Engineer: What is the target?

Analyst: It is a DUF1902 domain-containing protein from Oxalicibacterium, possibly just one domain of it.

Engineer: The target sequence is: MFIPKISIERLSPGLYGWQVSCSEEVMDRDAGDTSIADCLDHAVDVIPPNVALVEIVYCDAHMATMPVNAVRDKAMEVARQIKSLHSALVETA

The starting binder, a nanobody, is: QVQLVESGGGLVQAGGSLRLSCAASGSISNAVMLGWYRQAPGKQRELVAAIFRNGKIHYADSVKGRFTLSRDNAKNTVYLQMNSLKPEDTAVYYCNVEGRRDYWGQGTQVTVSS

Predicted starting complex, target first:
């Protein structure tokens, strides 16, 4: 079972890029989105409909592995969770 | 696969101008992002200006209004026009092209004297 990976990079404050990969092979990528939620919305469309789970990586840190439909349906909520989790990781490092 | 060669750096007095060029060995028309980063000694590399696939251009707040990013697809070249230069602009400037892979130039030194 392959679990695709959404990787989101912060290029500068308020500016992001995303990439979807599977087994280290890039399926698609883009840059210039102004929110994590927009990155998730765009990236999740690359994932085939029969795939159940997706791994999310933000700024080179693993955030979560979760249902694709959770990302598709609640991108804003997932983005808020990613920001909160990343802030906590940076503060405890 | 794609090689990037920067030129146009050098020493200039504050208030002066420089034009940086970045020539690519292959087509840049399919890039998702192209532009310039800079890194001053002891500081993290920062994005200066970028053109995205949708045609939008981003500038860092510190250079907005003074720097202009442009591209010439026929020549596979990206330009950075830098006006009203300040000592704080002193850094190594790197050309960057993001596509299937990320490509970086060797860097060109810009030094702004007071």
């Amino acid at each position: 079972m392959f679990i695709p990976k959404i990787s989101i990079e912060r290029l500068s404050p308020g500016l992001y890029g995303w990439q979807v990969s599977c087994s280290e092979e890039v399926m698609d990528r883009d840059a210039g989105d102004t929110s994590i939620a927009d990155c998730l919305d765009h990236a999740v469309d690359v994932i085939p409909p029969n795939v159940a789970l997706v791994e999310i990586v933000y700024c080179d840190a693993h955030m979560a592995t979760m249902p694709v439909n959770a990302v598709r349906d609640k991108a804003m909520e997932v983005a808020r969770q990613i920001k909160s989790l990343h802030s906590a990781l940076v503060e405890t490092a | 696969q794609v090689q990037l060669v920067e030129s146009g750096g050098g020493l200039v007095q504050a208030g002066g101008s420089l034009r940086l060029s970045c020539a690519a060995s292959g087509s840049i028309s399919n890039a998702v992002m192209l532009g310039w980063y800079r890194q001053a000694p002891g500081k993290q590399r920062e994005l200066v200006a970028a053109i995205f696939r949708n045609g939008k251009i981003h500038y860092a707040d510190s250079v907005k209004g003074r720097f202009t990013l442009s591209r010439d697809n026929a020549k596979n070249t990206v330009y950075l026009q830098m006006n009203s230069l300040k000592p704080e602009d002193t850094a190594v400037y790197y050309c960057n092209v993001e596509g299937r892979r990320d490509y970086w130039g060797q860097g060109t030194q810009v030094t702004v004297s007071s």

Where does it sit?

Analyst: On the target's strands, around Leu11, Leu15 and the stretch from Arg29 to Gly32, numbering sequentially along each chain. The binder's Val32, Met33, Phe52 and His58 pack there, while Arg53, Glu98, Gly99 and Asp102 make polar contacts. All structures and binding effects here are computed and would need testing by experiment.

Engineer: What does Phe52Trp/His58Phe do in the binder's CDR2?

Analyst: It is predicted to weaken binding sharply. Phe52 lies against target Leu15, Ala31 and Gly32, and His58 against Leu15, but the variant has no reliable pose. Tryptophan may be too bulky, though either mutation could be responsible.

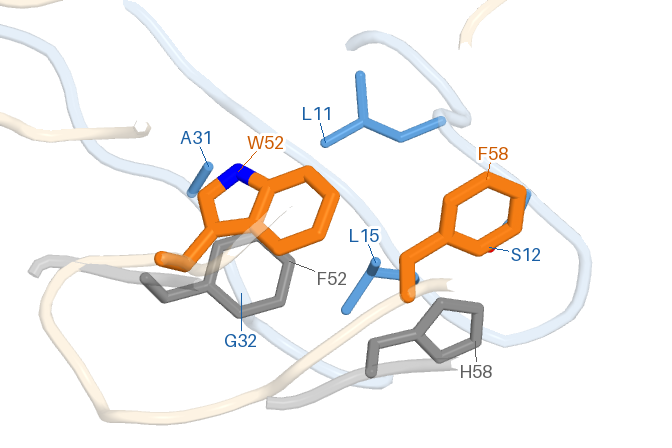
Phe52Trp/His58Phe near target Leu11, Ser12, Leu15, Ala31 and Gly32, with old side chains gray, new ones orange and target residues blue. Throughout, dashed lines are the polar contacts of just the one model drawn; some don't hold up in repeat predictions, and the text doesn't count them.

Engineer: How about Arg53Leu/Arg100Ser?

Analyst: The pair is predicted to impair binding severely, leaving the placement uncertain. Arg53 forms a salt bridge with target Asp30 and a hydrogen bond to the Arg29 backbone, and leucine's side chain can do neither. Arg100, in CDR3, only grazes target Arg29.

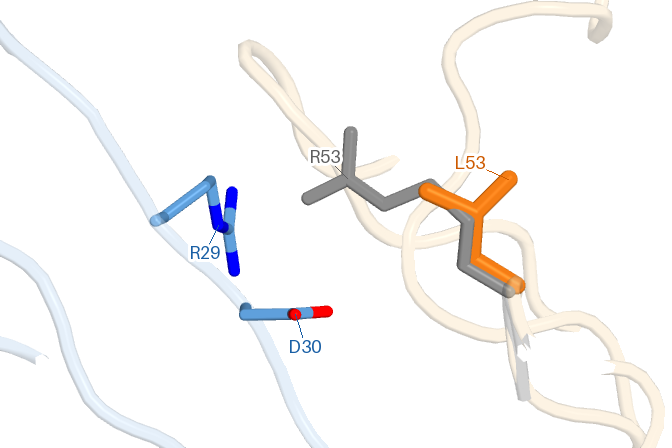
Arg53Leu, overlaid on the earlier design's pose, beside target Arg29 and Asp30.

Engineer: And Arg53Gly/Arg100Leu?

Analyst: This too is predicted to diminish binding greatly, with no dependable pose. Both designs remove Arg53's polar contacts, a plausible shared cause, although neither changes that residue alone.

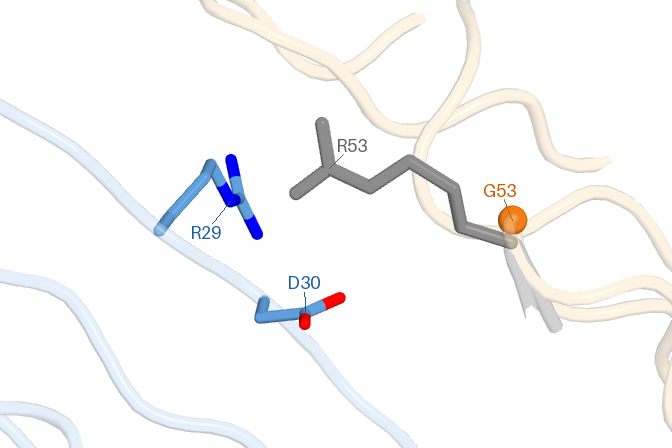
Arg53Gly beside target Arg29 and Asp30.

Engineer: What happens with His58Ser?

Analyst: It is predicted to weaken binding. Histidine rests on target Leu15, which the shorter serine hardly reaches, so covering that leucine seems useful. The starting design remains the current lead.

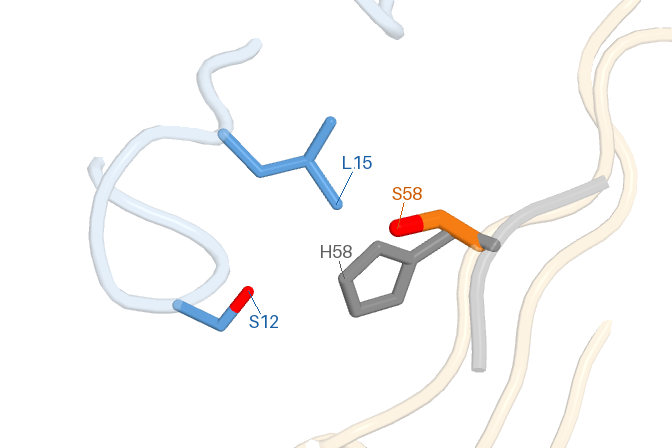
His58Ser near target Ser12 and Leu15.

Engineer: What about Gly99Leu in CDR3?

Analyst: That is predicted to strengthen binding, and it becomes the current lead. Position 99 keeps its backbone hydrogen bond to target Arg29, and the binder's Arg100 gains one. Leucine adds no packing against the target, so it may work by restricting a flexible loop.

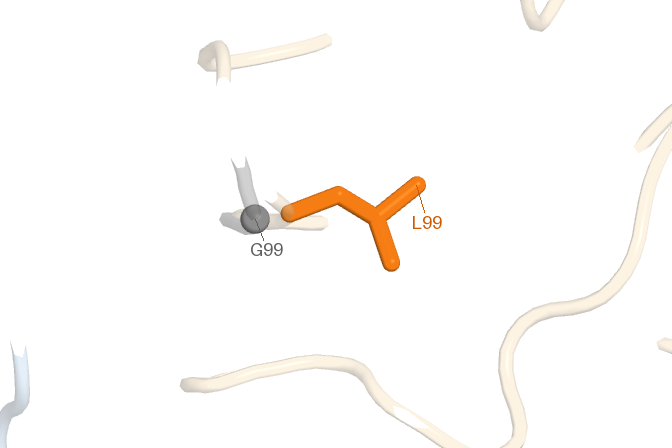
Gly99Leu, with no target residue close enough to be drawn.

Engineer: Suppose we add Lys56Leu/Glu98Arg.

Analyst: Together they are predicted to boost binding, and both enter the current lead. Position 98 trades a salt bridge with target Arg29 for one with target Glu9, despite putting two positive charges close together. Position 56, in CDR2, has no stable contact before or after. The new bridge is a plausible explanation, but the mutations are not separated.

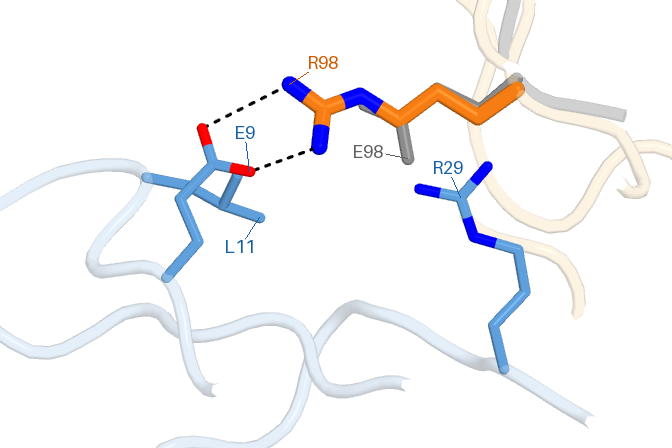
Glu98Arg among target Glu9, Leu11 and Arg29.

Engineer: How does Phe52His fare?

Analyst: It is predicted to impair binding heavily. In the current lead, Phe52 covers target Leu11 as well as Leu15, Ala31 and Gly32. Histidine gives no convincing pose, perhaps because its smaller, polar ring suits this nonpolar patch poorly.

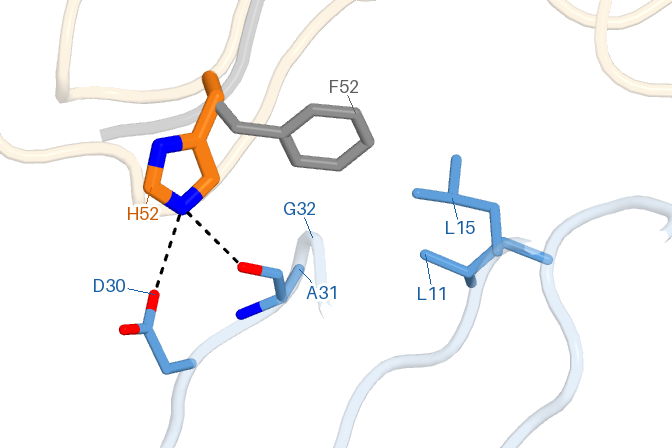
Phe52His near target Leu11, Leu15, Asp30, Ala31 and Gly32.

Engineer: And Arg100Ile?

Analyst: This mutation is predicted to improve binding and joins the current lead. Arginine here donates hydrogen bonds to the backbone of target Val26 and Met27. Isoleucine gives those up, packs against Val26 and keeps the backbone bond to target Arg29. Compact hydrophobic contact apparently outweighs the lost bonds.

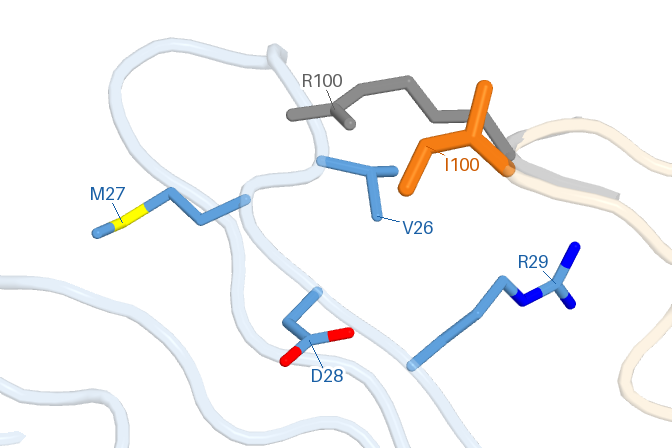
Arg100Ile alongside target Val26, Met27, Asp28 and Arg29.

Engineer: What does Ile100Tyr do there?

Analyst: It is predicted to diminish binding. Tyrosine only brushes target Val26 and Arg29, losing both the packing and the backbone bond, although the binder's framework Leu47 gains contact with target Leu11. The large ring probably fits less well than isoleucine.

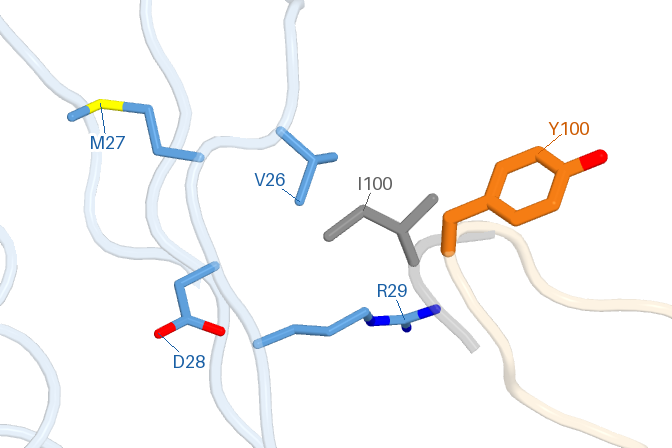
Ile100Tyr alongside target Val26, Met27, Asp28 and Arg29.

Engineer: What of Val32His/Phe52Gln, spanning CDR1 and CDR2?

Analyst: The combination is predicted to weaken binding greatly. His32 keeps valine's packing on target Arg29 and Asp30 and adds hydrogen bonds to both, while the binder's Met33 and His58 gain contacts. However, Gln52 touches only target Gly32, and Arg53 loses its bond to the Arg29 backbone. Those losses may dominate, though neither mutation can be blamed alone.

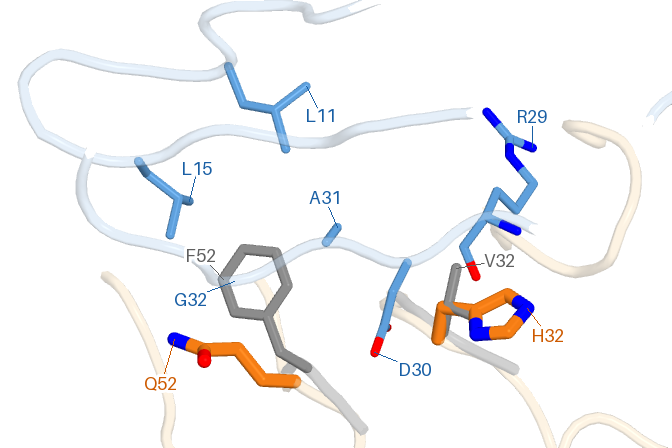
Val32His/Phe52Gln near target Leu11, Leu15, Arg29, Asp30, Ala31 and Gly32.

Engineer: And Leu56Ser/His58Tyr?

Analyst: It is predicted to leave binding about the same, so the current lead stays. Tyr58 maintains the packing on target Leu15 and adds packing and a hydrogen bond with Ser12. Ser56 loses leucine's marginal touch on target Leu15 and Gly32. The effects could be small or could cancel.

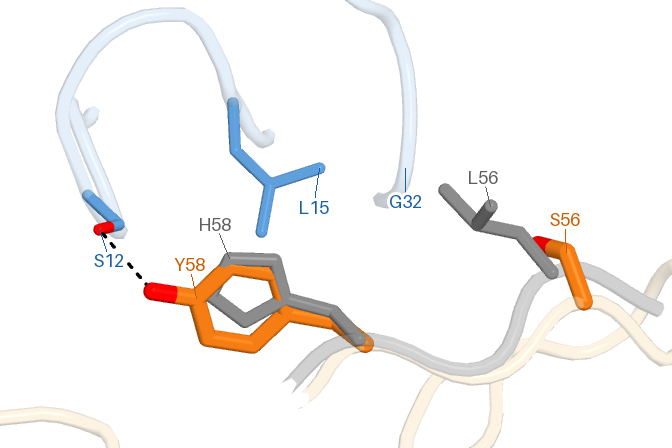
Leu56Ser/His58Tyr near target Ser12, Leu15 and Gly32.

Engineer: Does Leu99Met change anything?

Analyst: Predicted binding is essentially unchanged, and leucine stays. Both residues make the same backbone hydrogen bond to target Arg29, consistent with this position working through its main chain.

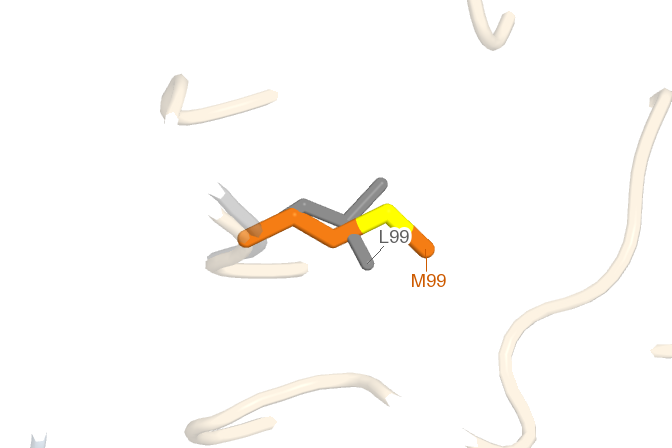
Leu99Met, with no target residue near enough to be drawn.

Engineer: What about Val32Leu?

Analyst: It is predicted to impair binding. Leucine keeps contact with target Arg29 but loses Asp30, and the binder's Arg53 loses its bond to the Arg29 backbone, despite new packing by Leu47 and Ile100. That bond also disappears in the His32 design, so larger residues here may disturb Arg53.

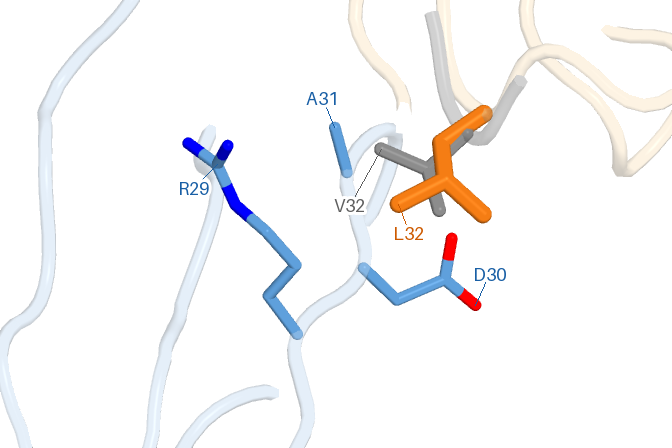
Val32Leu beside target Arg29, Asp30 and Ala31.

Engineer: How does Phe52Arg compare?

Analyst: It is predicted to diminish binding drastically. Arginine retains only target Gly32, giving up Leu11, Leu15 and Ala31. A flexible, charged side chain seems a poor cover for that hydrophobic surface.

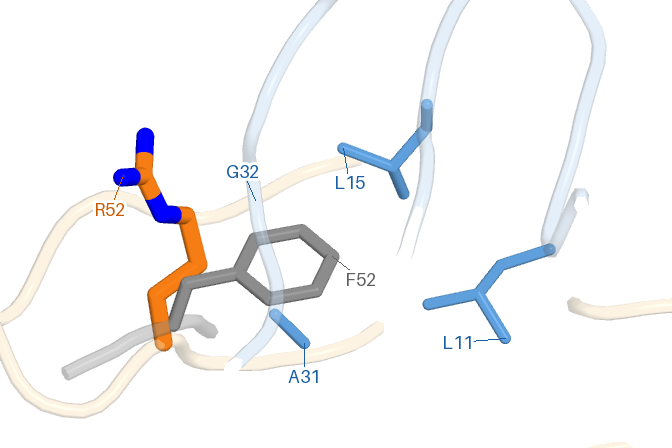
Phe52Arg near target Leu11, Leu15, Ala31 and Gly32.

Engineer: And Arg98Asp?

Analyst: The reversal is predicted to weaken binding substantially. The bridge to target Glu9 and the packing on Arg29 disappear, and aspartate, shorter than the original glutamate, forms no bridge with Arg29. The binder's Met33 also loses its packing, and Leu99 loses its backbone bond while shifting onto target Leu11 and Ala31, suggesting a wider rearrangement.

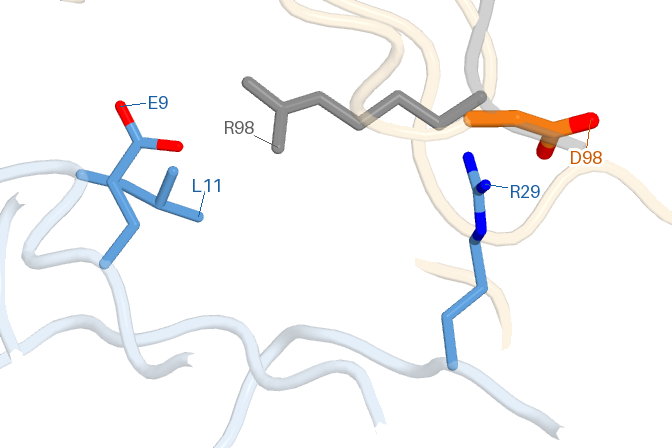
Arg98Asp among target Glu9, Leu11 and Arg29.

Engineer: What happens with Asp102Ala in CDR3?

Analyst: It is predicted to impair binding. Alanine loses the salt bridge to target Arg29, and Leu99's backbone bond goes too, although Ile100 picks up target Asp28. Aspartate may hold Arg29 in position for the rest of the loop.

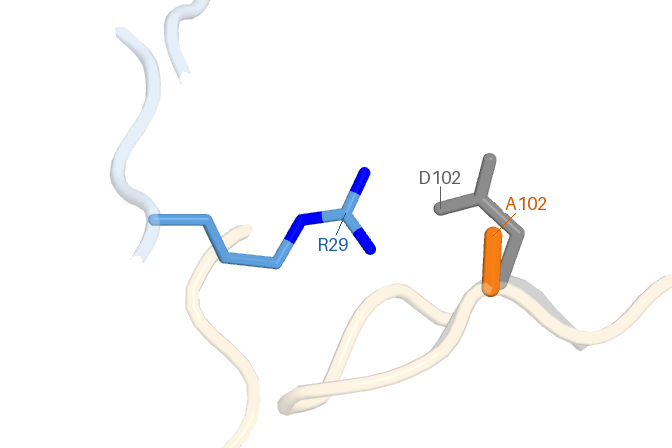
Asp102Ala beside target Arg29.

Engineer: And Phe52Tyr/Arg101Lys?

Analyst: This design is predicted to diminish binding sharply. Tyr52 covers the same target residues as phenylalanine, and CDR3 position 101 scarcely meets target Arg29 either way, so the contacts do not explain it. Burying a hydroxyl could be costly, but the lysine cannot be excluded.

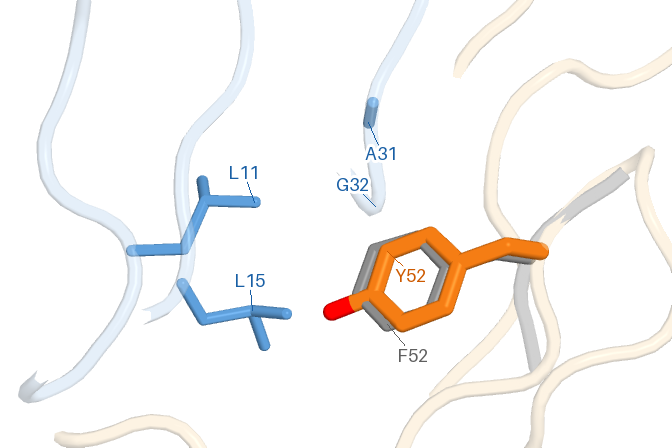
Phe52Tyr near target Leu11, Leu15, Ala31 and Gly32.

Engineer: Which design is best overall?

Analyst: The one carrying Lys56Leu/Glu98Arg/Gly99Leu/Arg100Ile. It is predicted to strengthen binding greatly over the start, and its modelled interface is confident.

Its sequence is: QVQLVESGGGLVQAGGSLRLSCAASGSISNAVMLGWYRQAPGKQRELVAAIFRNGLIHYADSVKGRFTLSRDNAKNTVYLQMNSLKPEDTAVYYCNVRLIRDYWGQGTQVTVSS

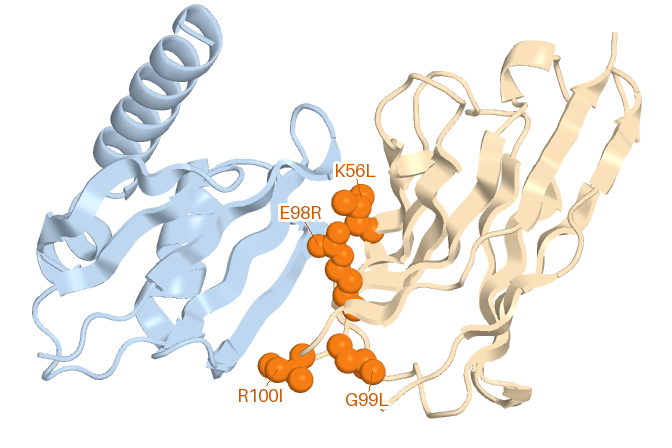
The final complex, with the target pale blue, the binder pale orange and side chains that differ from the start as orange spheres.

Engineer: What does this target want from a binder?

Analyst: The predictions favor covering target Leu11, Leu15, Ala31 and Gly32 with the binder's Phe52, supported by Met33 and a ring such as histidine at 58. They favor a compact Val32 and three salt bridges: Arg53 to target Asp30, Arg98 to target Glu9, and Asp102 to target Arg29. In CDR3, they prefer leucine or methionine at 99 and isoleucine at 100 against target Val26, with both backbones bonding to Arg29.

They argue against replacing Phe52, especially with polar or charged residues, and against enlarging Val32, shrinking His58, or placing aspartate at 98 or tyrosine at 100. Removing the charge at 102 is also disfavored, and probably at 53, where the evidence comes only from paired mutations.